Client: A phenylalanine near the start of the target chain stands out at this site. The target is the regulatory subunit of the RuvABC resolvasome from Pasteurellaceae, or possibly one domain of it.

Target: MGFGPKLALAILSAMSVEQFAYAIEREELSKLTKIPGVGKKTAERLLVELKGKFKGVKQSDFFVESTHIPLSPSIESHSESSSDEAISALIALGYKPAEAEKMVKRVAKPELTSEQVIREALKAAL

Starting minibinder: SPESLRELLRRLVKIGFRFEETEDEREKRELRREMIEIMRKIGEKVRGNPRVRLELYILIFLMKNAPEEEVASIVIRSVLAVARAQ

Predicted complex (target, then binder):
Amino acid sequence: MGFGPKLALAILSAMSVEQFAYAIEREELSKLTKIPGVGKKTAERLLVELKGKFKGVKQSDFFVESTHIPLSPSIESHSESSSDEAISALIALGYKPAEAEKMVKRVAKPELTSEQVIREALKAAL
Amino acid sequence: SPESLRELLRRLVKIGFRFEETEDEREKRELRREMIEIMRKIGEKVRGNPRVRLELYILIFLMKNAPEEEVASIVIRSVLAVARAQ
């Protein structure tokens, strides 16, 4: 079992990042093996690789906030939502807001995800 | 002097594009190790945001084992994770 994109998607589809971290730190093998494609051996490898990496994170820090609402897909169904995320990412990289907006406008299309927009904007700028 | 979060993110992106360009398998392995090191440094810069730090550690785990065609996605997801916290 490789640790490729299918495993990444399976982990993130089965639980939140917070739930996964808590399961790792508490060595909750039964929760890890419920992830599609994760058997006992893979779960043990995840524990070996990741235990101690989430030091300082407590489940109480996230239970109140992470147990309620996942992100709604309907709010982000339009290209404007993907473009806004892409602009924010470019600002985090140090581009000024006006520059980031221009970079995104050059490459944005309705069918592109924010990841694809960011990638294309950076390819054009770098 | 220590790199800022912004400089680390820029360097991660630059190395990610170099990873896609090179056909040298030895260079690919070295670039993957560099990206993992940079991602750890980003994790230290965002230690005050536990949600982002958790996401980065999952992405580091994935970067260690990802097939070559998925490396760019992991890099961009790392940038997005930090940006969402800003």

Consultant: That is the target's Phe3, which meets binder helix 3, while helices 1 and 4 cover the target's C-terminal region. All structures and binding effects here are a prediction model's presumably reasonable guesses, not measurements. Each mutant is compared with the template, the best design so far.

Client: What does Ile76→Arg/Arg84→Val do to the binder?

Consultant: Predicted binding is much weaker. In helix 4, Ile76 rests against the target's Glu115 and Ile118, and Arg84 forms a salt bridge with its Glu85. Losing either could matter, but the mutant cannot be placed reliably, so its contacts are unknown.

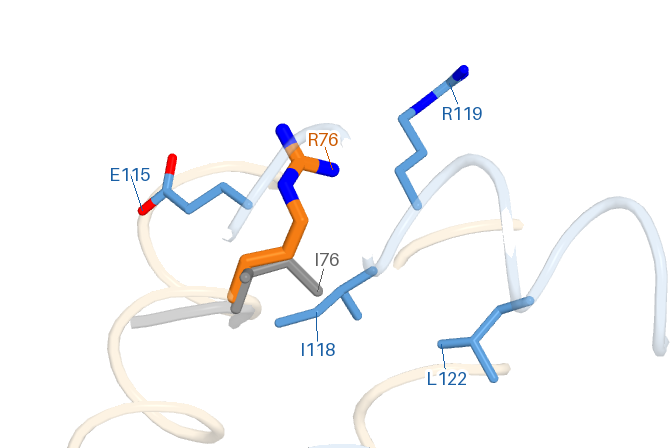
Ile76→Arg, with the old side chain gray, the new one orange, and target residues Glu115, Ile118, Arg119 and Leu122 blue. These views use one predicted model apiece and draw its polar contacts as dashes; the text counts only contacts that most of the models share.

Client: And Arg6→Asp/Phe17→Tyr, in helix 1?

Consultant: This mutant is predicted to bind much more weakly, with no dependable pose. Arg6 lies against target Leu93 and Gly94, and Phe17 against target Leu122, Lys123 and Leu126. A hydroxyl may suit that largely greasy patch poorly, though the charge reversal could also be responsible.

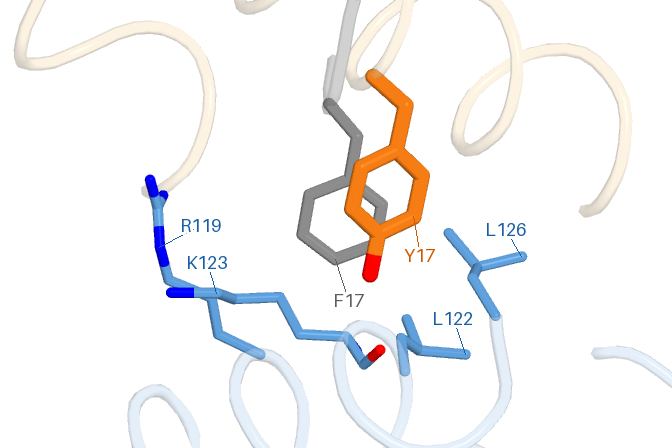
Phe17→Tyr beside target Leu122, Lys123 and Leu126.

Client: What about Leu9→Phe/Leu80→Val?

Consultant: Predicted binding is weaker. Leu9 only grazes target Ala92 and Leu93, while Leu80 sits against target Glu85, Glu115 and Ile118. Phenylalanine might crowd its site or valine fall short, but the new pose is too uncertain to tell.

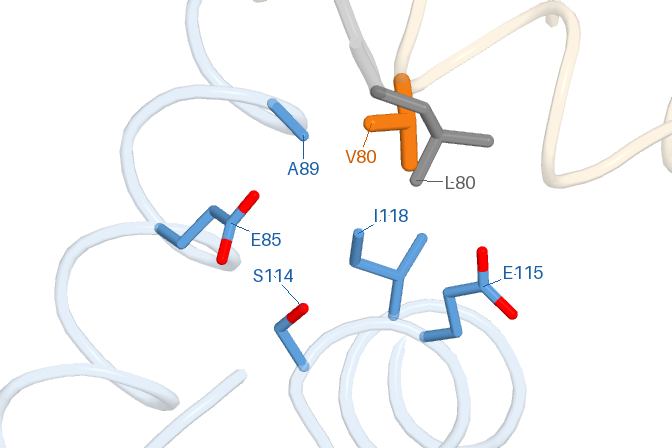
Leu80→Val with target Glu85, Glu115 and Ile118.

Client: How does Arg6→Gln fare?

Consultant: It is predicted to bind more tightly and becomes the template. Glutamine touches target Leu93 and Gly94 just as arginine does, so the contacts don't explain the gain. A neutral side chain may simply suit this uncharged spot.

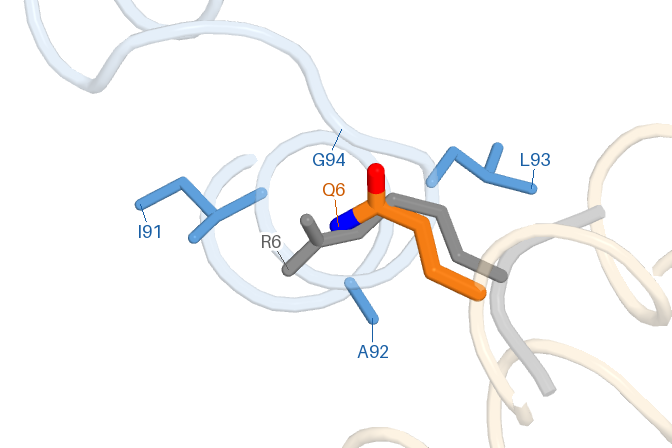
Arg6→Gln next to target Leu93 and Gly94.

Client: Glu20→Arg?

Consultant: Predicted binding weakens. A salt bridge from helix 1 to the target's Arg119 gives way to two neighboring positive charges, which presumably repel. Glu20 stays.

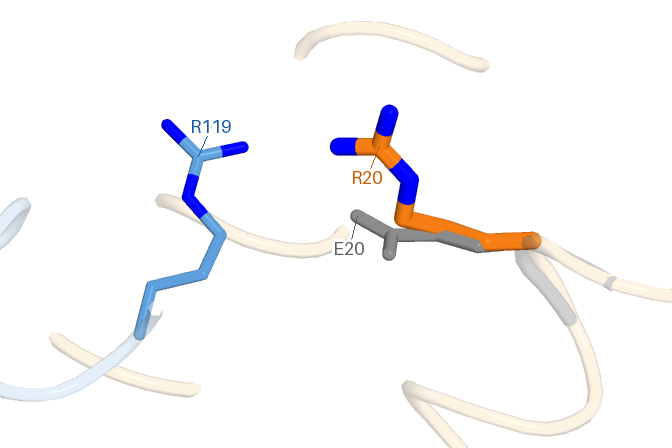
Glu20→Arg near target Arg119, with the old binder overlaid on the new pose.

Client: What happens with Leu62→Asp, in helix 3?

Consultant: It is predicted to bind more weakly. Leucine contacts target Phe3, Gly4 and Ala8. Aspartate keeps Phe3 and hydrogen-bonds to the Gly4 backbone but loses Ala8, and binder Asn65 slips off Phe3. Binder Arg53 gains a hydrogen bond to the backbone of target Lys53, yet the new bonds apparently cannot repay putting a charge on a nonpolar surface.

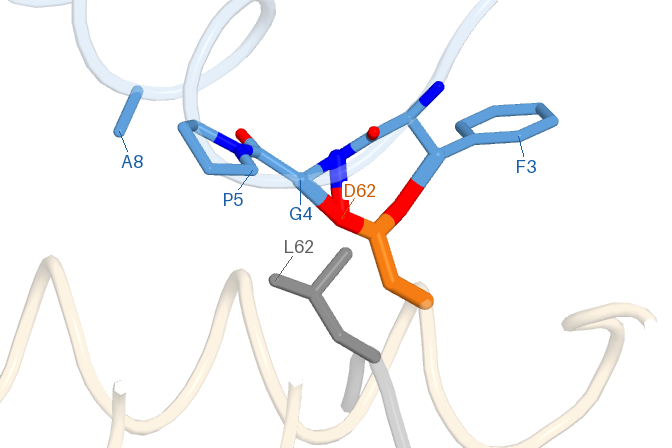
Leu62→Asp with target Phe3, Gly4 and Ala8.

Client: And Leu9→Lys/Lys64→His?

Consultant: Predicted binding is far weaker, and no trustworthy pose emerges. Leu9 now contacts target Ala92, and Lys64 in helix 3 pairs with target Glu49. Adding charge at the first site or removing it at the second could each be costly.

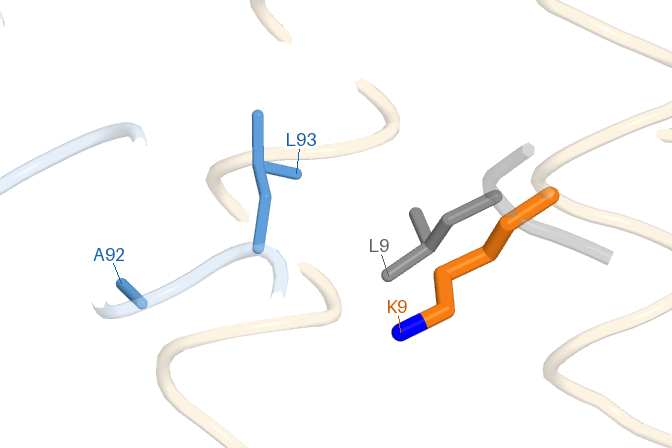
Leu9→Lys beside target Ala92 and Leu93.

Client: What of Phe61→Met/Leu80→Ile?

Consultant: Predicted binding is stronger, so both carry forward. In helix 3, methionine keeps target Phe3 but gives up Leu46, Glu49 and Leu50. Isoleucine holds target Glu85, Glu115 and Ile118, dropping Ser114. Binder Glu55 reaches target Val17, while binder Lys64 and Arg77 lose their salt bridges. With mostly losses, the contacts don't account for the improvement.

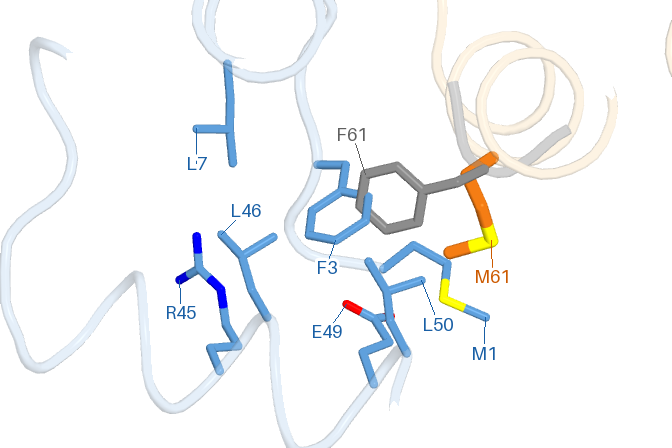
Phe61→Met among target Phe3, Leu46, Glu49 and Leu50.

Client: Asn65→Pro?

Consultant: That one is predicted to bind more weakly. Asparagine brushes target Met1 and Pro5, and proline only skims its Phe3. Binder Arg77 even regains its salt bridge to target Glu115, so the cost may lie in proline disturbing the end of helix 3.

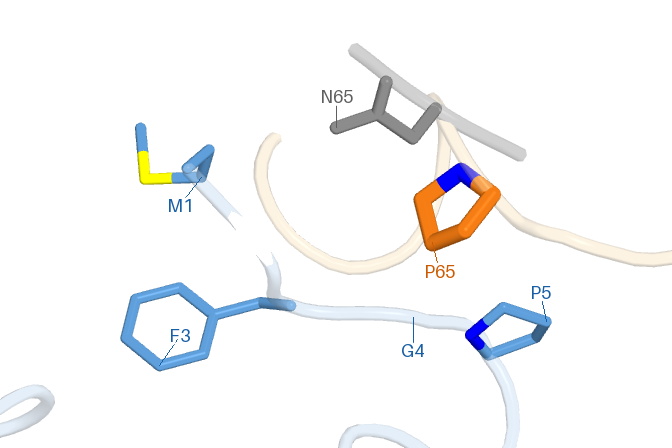
Asn65→Pro near target Met1, Phe3 and Pro5.

Client: How about Leu9→Ile/Glu55→Arg?

Consultant: Much weaker binding is predicted, without a reliable pose. Leu9 touches target Ala92, and Glu55 in helix 3 touches target Val17. Either the altered branching or the reversed charge might be at fault.

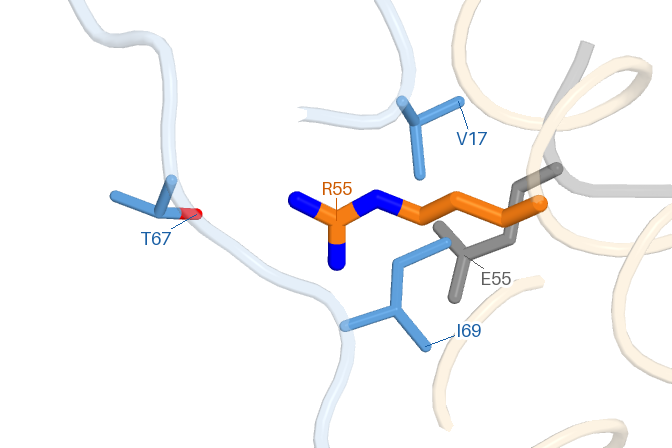
Glu55→Arg with target Val17, Thr67 and Ile69.

Client: And Glu55→Thr/Arg77→Lys?

Consultant: The pair is predicted to bind more tightly and enters the template. Threonine has only glancing contact with target Val17, Glu18 and Ala21. In helix 4, where arginine merely leans on target Glu115, lysine forms a salt bridge and also reaches target Leu12 and Val17. Its hydrocarbon stem and charged tip plausibly suit that mixed surface, though neither substitution is tested alone.

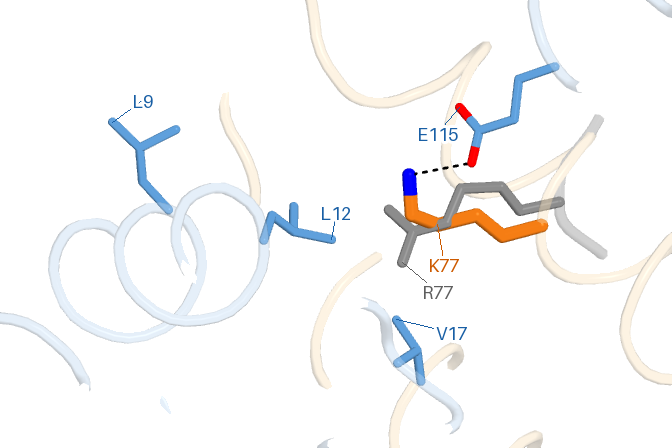
Arg77→Lys among target Leu12, Val17 and Glu115.

Client: What does Met61→Phe do?

Consultant: Predicted binding strengthens, and phenylalanine is kept. Methionine contacts only target Phe3, whereas the ring also reaches Leu46 and Leu50, probably filling that hydrophobic pocket better. This hints that Ile80 drove the earlier paired gain, although the template has changed since.

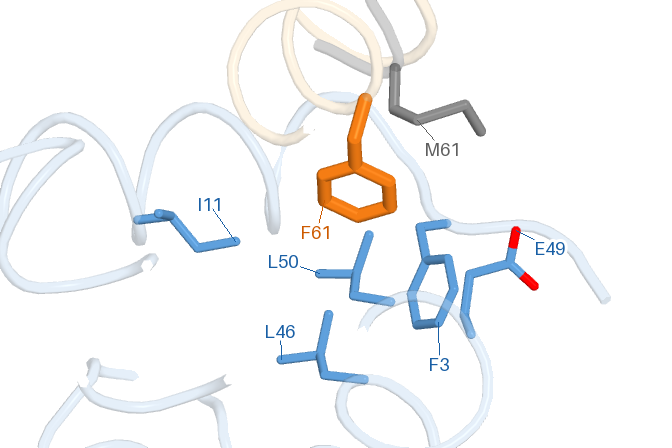
Met61→Phe with target Phe3, Leu46 and Leu50.

Client: Arg53→Tyr/Ile80→Ser?

Consultant: Predicted binding is far weaker, and the pose shifts. In helix 3, Arg53 has no steady contact and tyrosine hardly reaches the target's Lys53. Serine loses target Glu85 and Glu115 and only brushes Ile118, while binder Phe61 leaves target Leu46. Lost nonpolar bulk at 80 seems the likelier cause, but it isn't isolated.

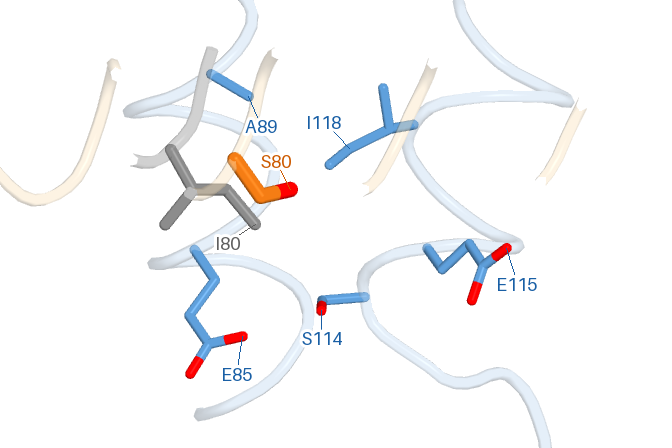
Ile80→Ser beside target Glu85, Glu115 and Ile118.

Client: What about Pro50→Arg/Pro67→Gly?

Consultant: Predicted binding is about the same, so the template stands. Position 50, in helix 3, trades a faint contact with target Asp61 for one with Val57. In the loop, Pro67 rests on target Pro5 and Leu9, while glycine just grazes Pro5. Neither binder proline appears essential.

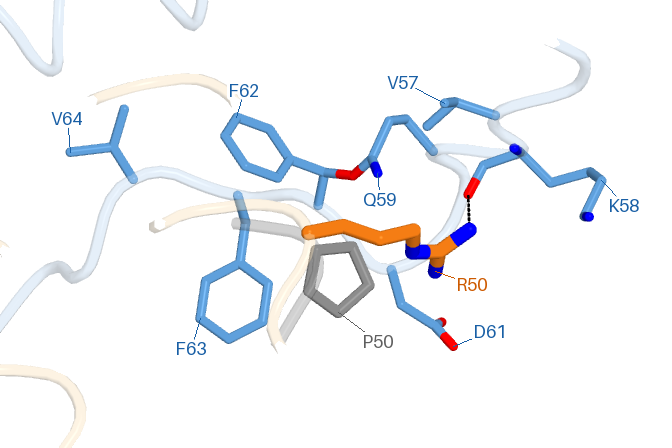
Pro50→Arg near target Val57 and Asp61.

Client: And Pro50→Gly/Ile58→Val?

Consultant: Predicted binding is essentially unchanged, and neither is kept. Glycine makes no lasting contact. In helix 3, valine meets target Val17, Phe20 and Ala21 as isoleucine does, which may be why the smaller side chain is tolerated.

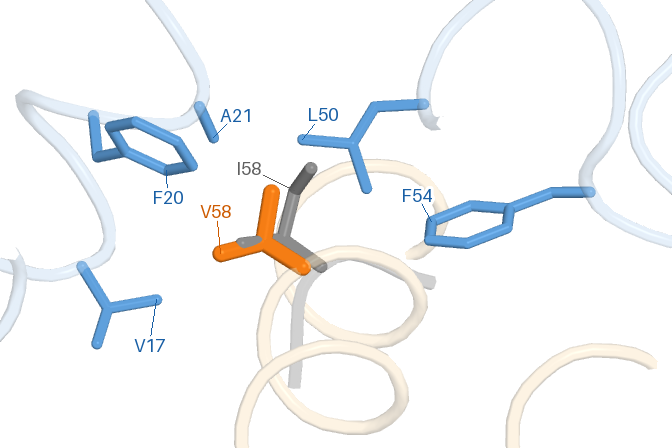
Ile58→Val with target Val17, Phe20 and Ala21.

Client: How does Tyr57→Ile/Asn65→Leu fare?

Consultant: It is predicted to bind more tightly, and both helix 3 substitutions carry forward. Isoleucine retains target Lys53 and Phe54 but loses Leu50. Leucine adds target Gly4 to asparagine's contact with Phe3. A nonpolar, helix-friendly residue may suit that aromatic neighbor, but the credit belongs to the pair.

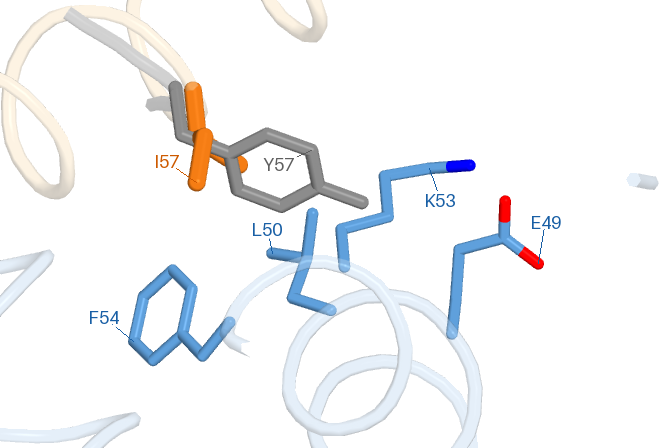
Tyr57→Ile beside target Leu50, Lys53 and Phe54.

Client: Leu9→Ile/Leu59→Met?

Consultant: Predicted binding is much weaker. In helix 3, methionine keeps leucine's contact with target Val17. Position 9 moves from target Ala92 to Leu93, while binder Arg10 and Val13 lose Leu93, including Arg10's hydrogen bond to its backbone. Despite new contacts with target Arg119 and Leu126, isoleucine may unsettle helix 1, though it never appears alone.

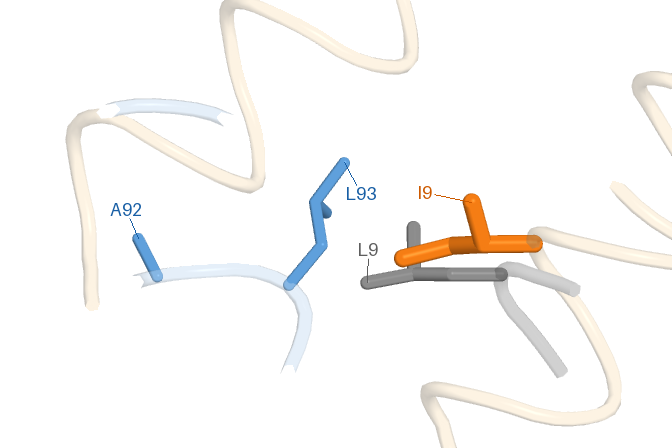
Leu9→Ile next to target Ala92 and Leu93.

Client: Which design is best overall?

Consultant: The template carrying Arg6→Gln/Glu55→Thr/Tyr57→Ile/Asn65→Leu/Arg77→Lys/Leu80→Ile. It is predicted to bind far more tightly than the start, with a confidently modelled interface.

Its sequence: SPESLQELLRRLVKIGFRFEETEDEREKRELRREMIEIMRKIGEKVRGNPRVRLTLIILIFLMKLAPEEEVASIVIKSVIAVARAQ

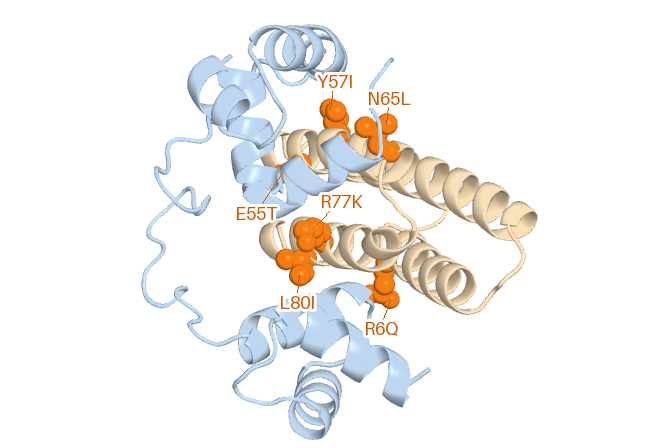
The final complex, with the target pale blue, the binder pale orange, and side chains that differ from the start as orange spheres.

Client: So what does this target want from a binder?

Consultant: The predictions favor a nonpolar face on helix 3: Phe61 against target Phe3, Leu46 and Leu50, Leu62 against target Ala8, Ile11 and Leu12, isoleucine or valine at 58, and Ile57 together with Leu65. On helix 4 they favor Ile76 and Ile80 against target Ile118, with Lys77 and Arg84 pairing with target Glu115 and Glu85. On helix 1 they favor neutral Gln6, Arg10 bonded to the target's Leu93 backbone, Phe17 by its Leu122, and acidic Glu20 opposite its Arg119.

They argue against a positive charge at binder position 20, aspartate at 62 and proline at 65. Shrinking residue 80 or replacing binder Leu9 also looks risky, though that evidence comes only from paired substitutions.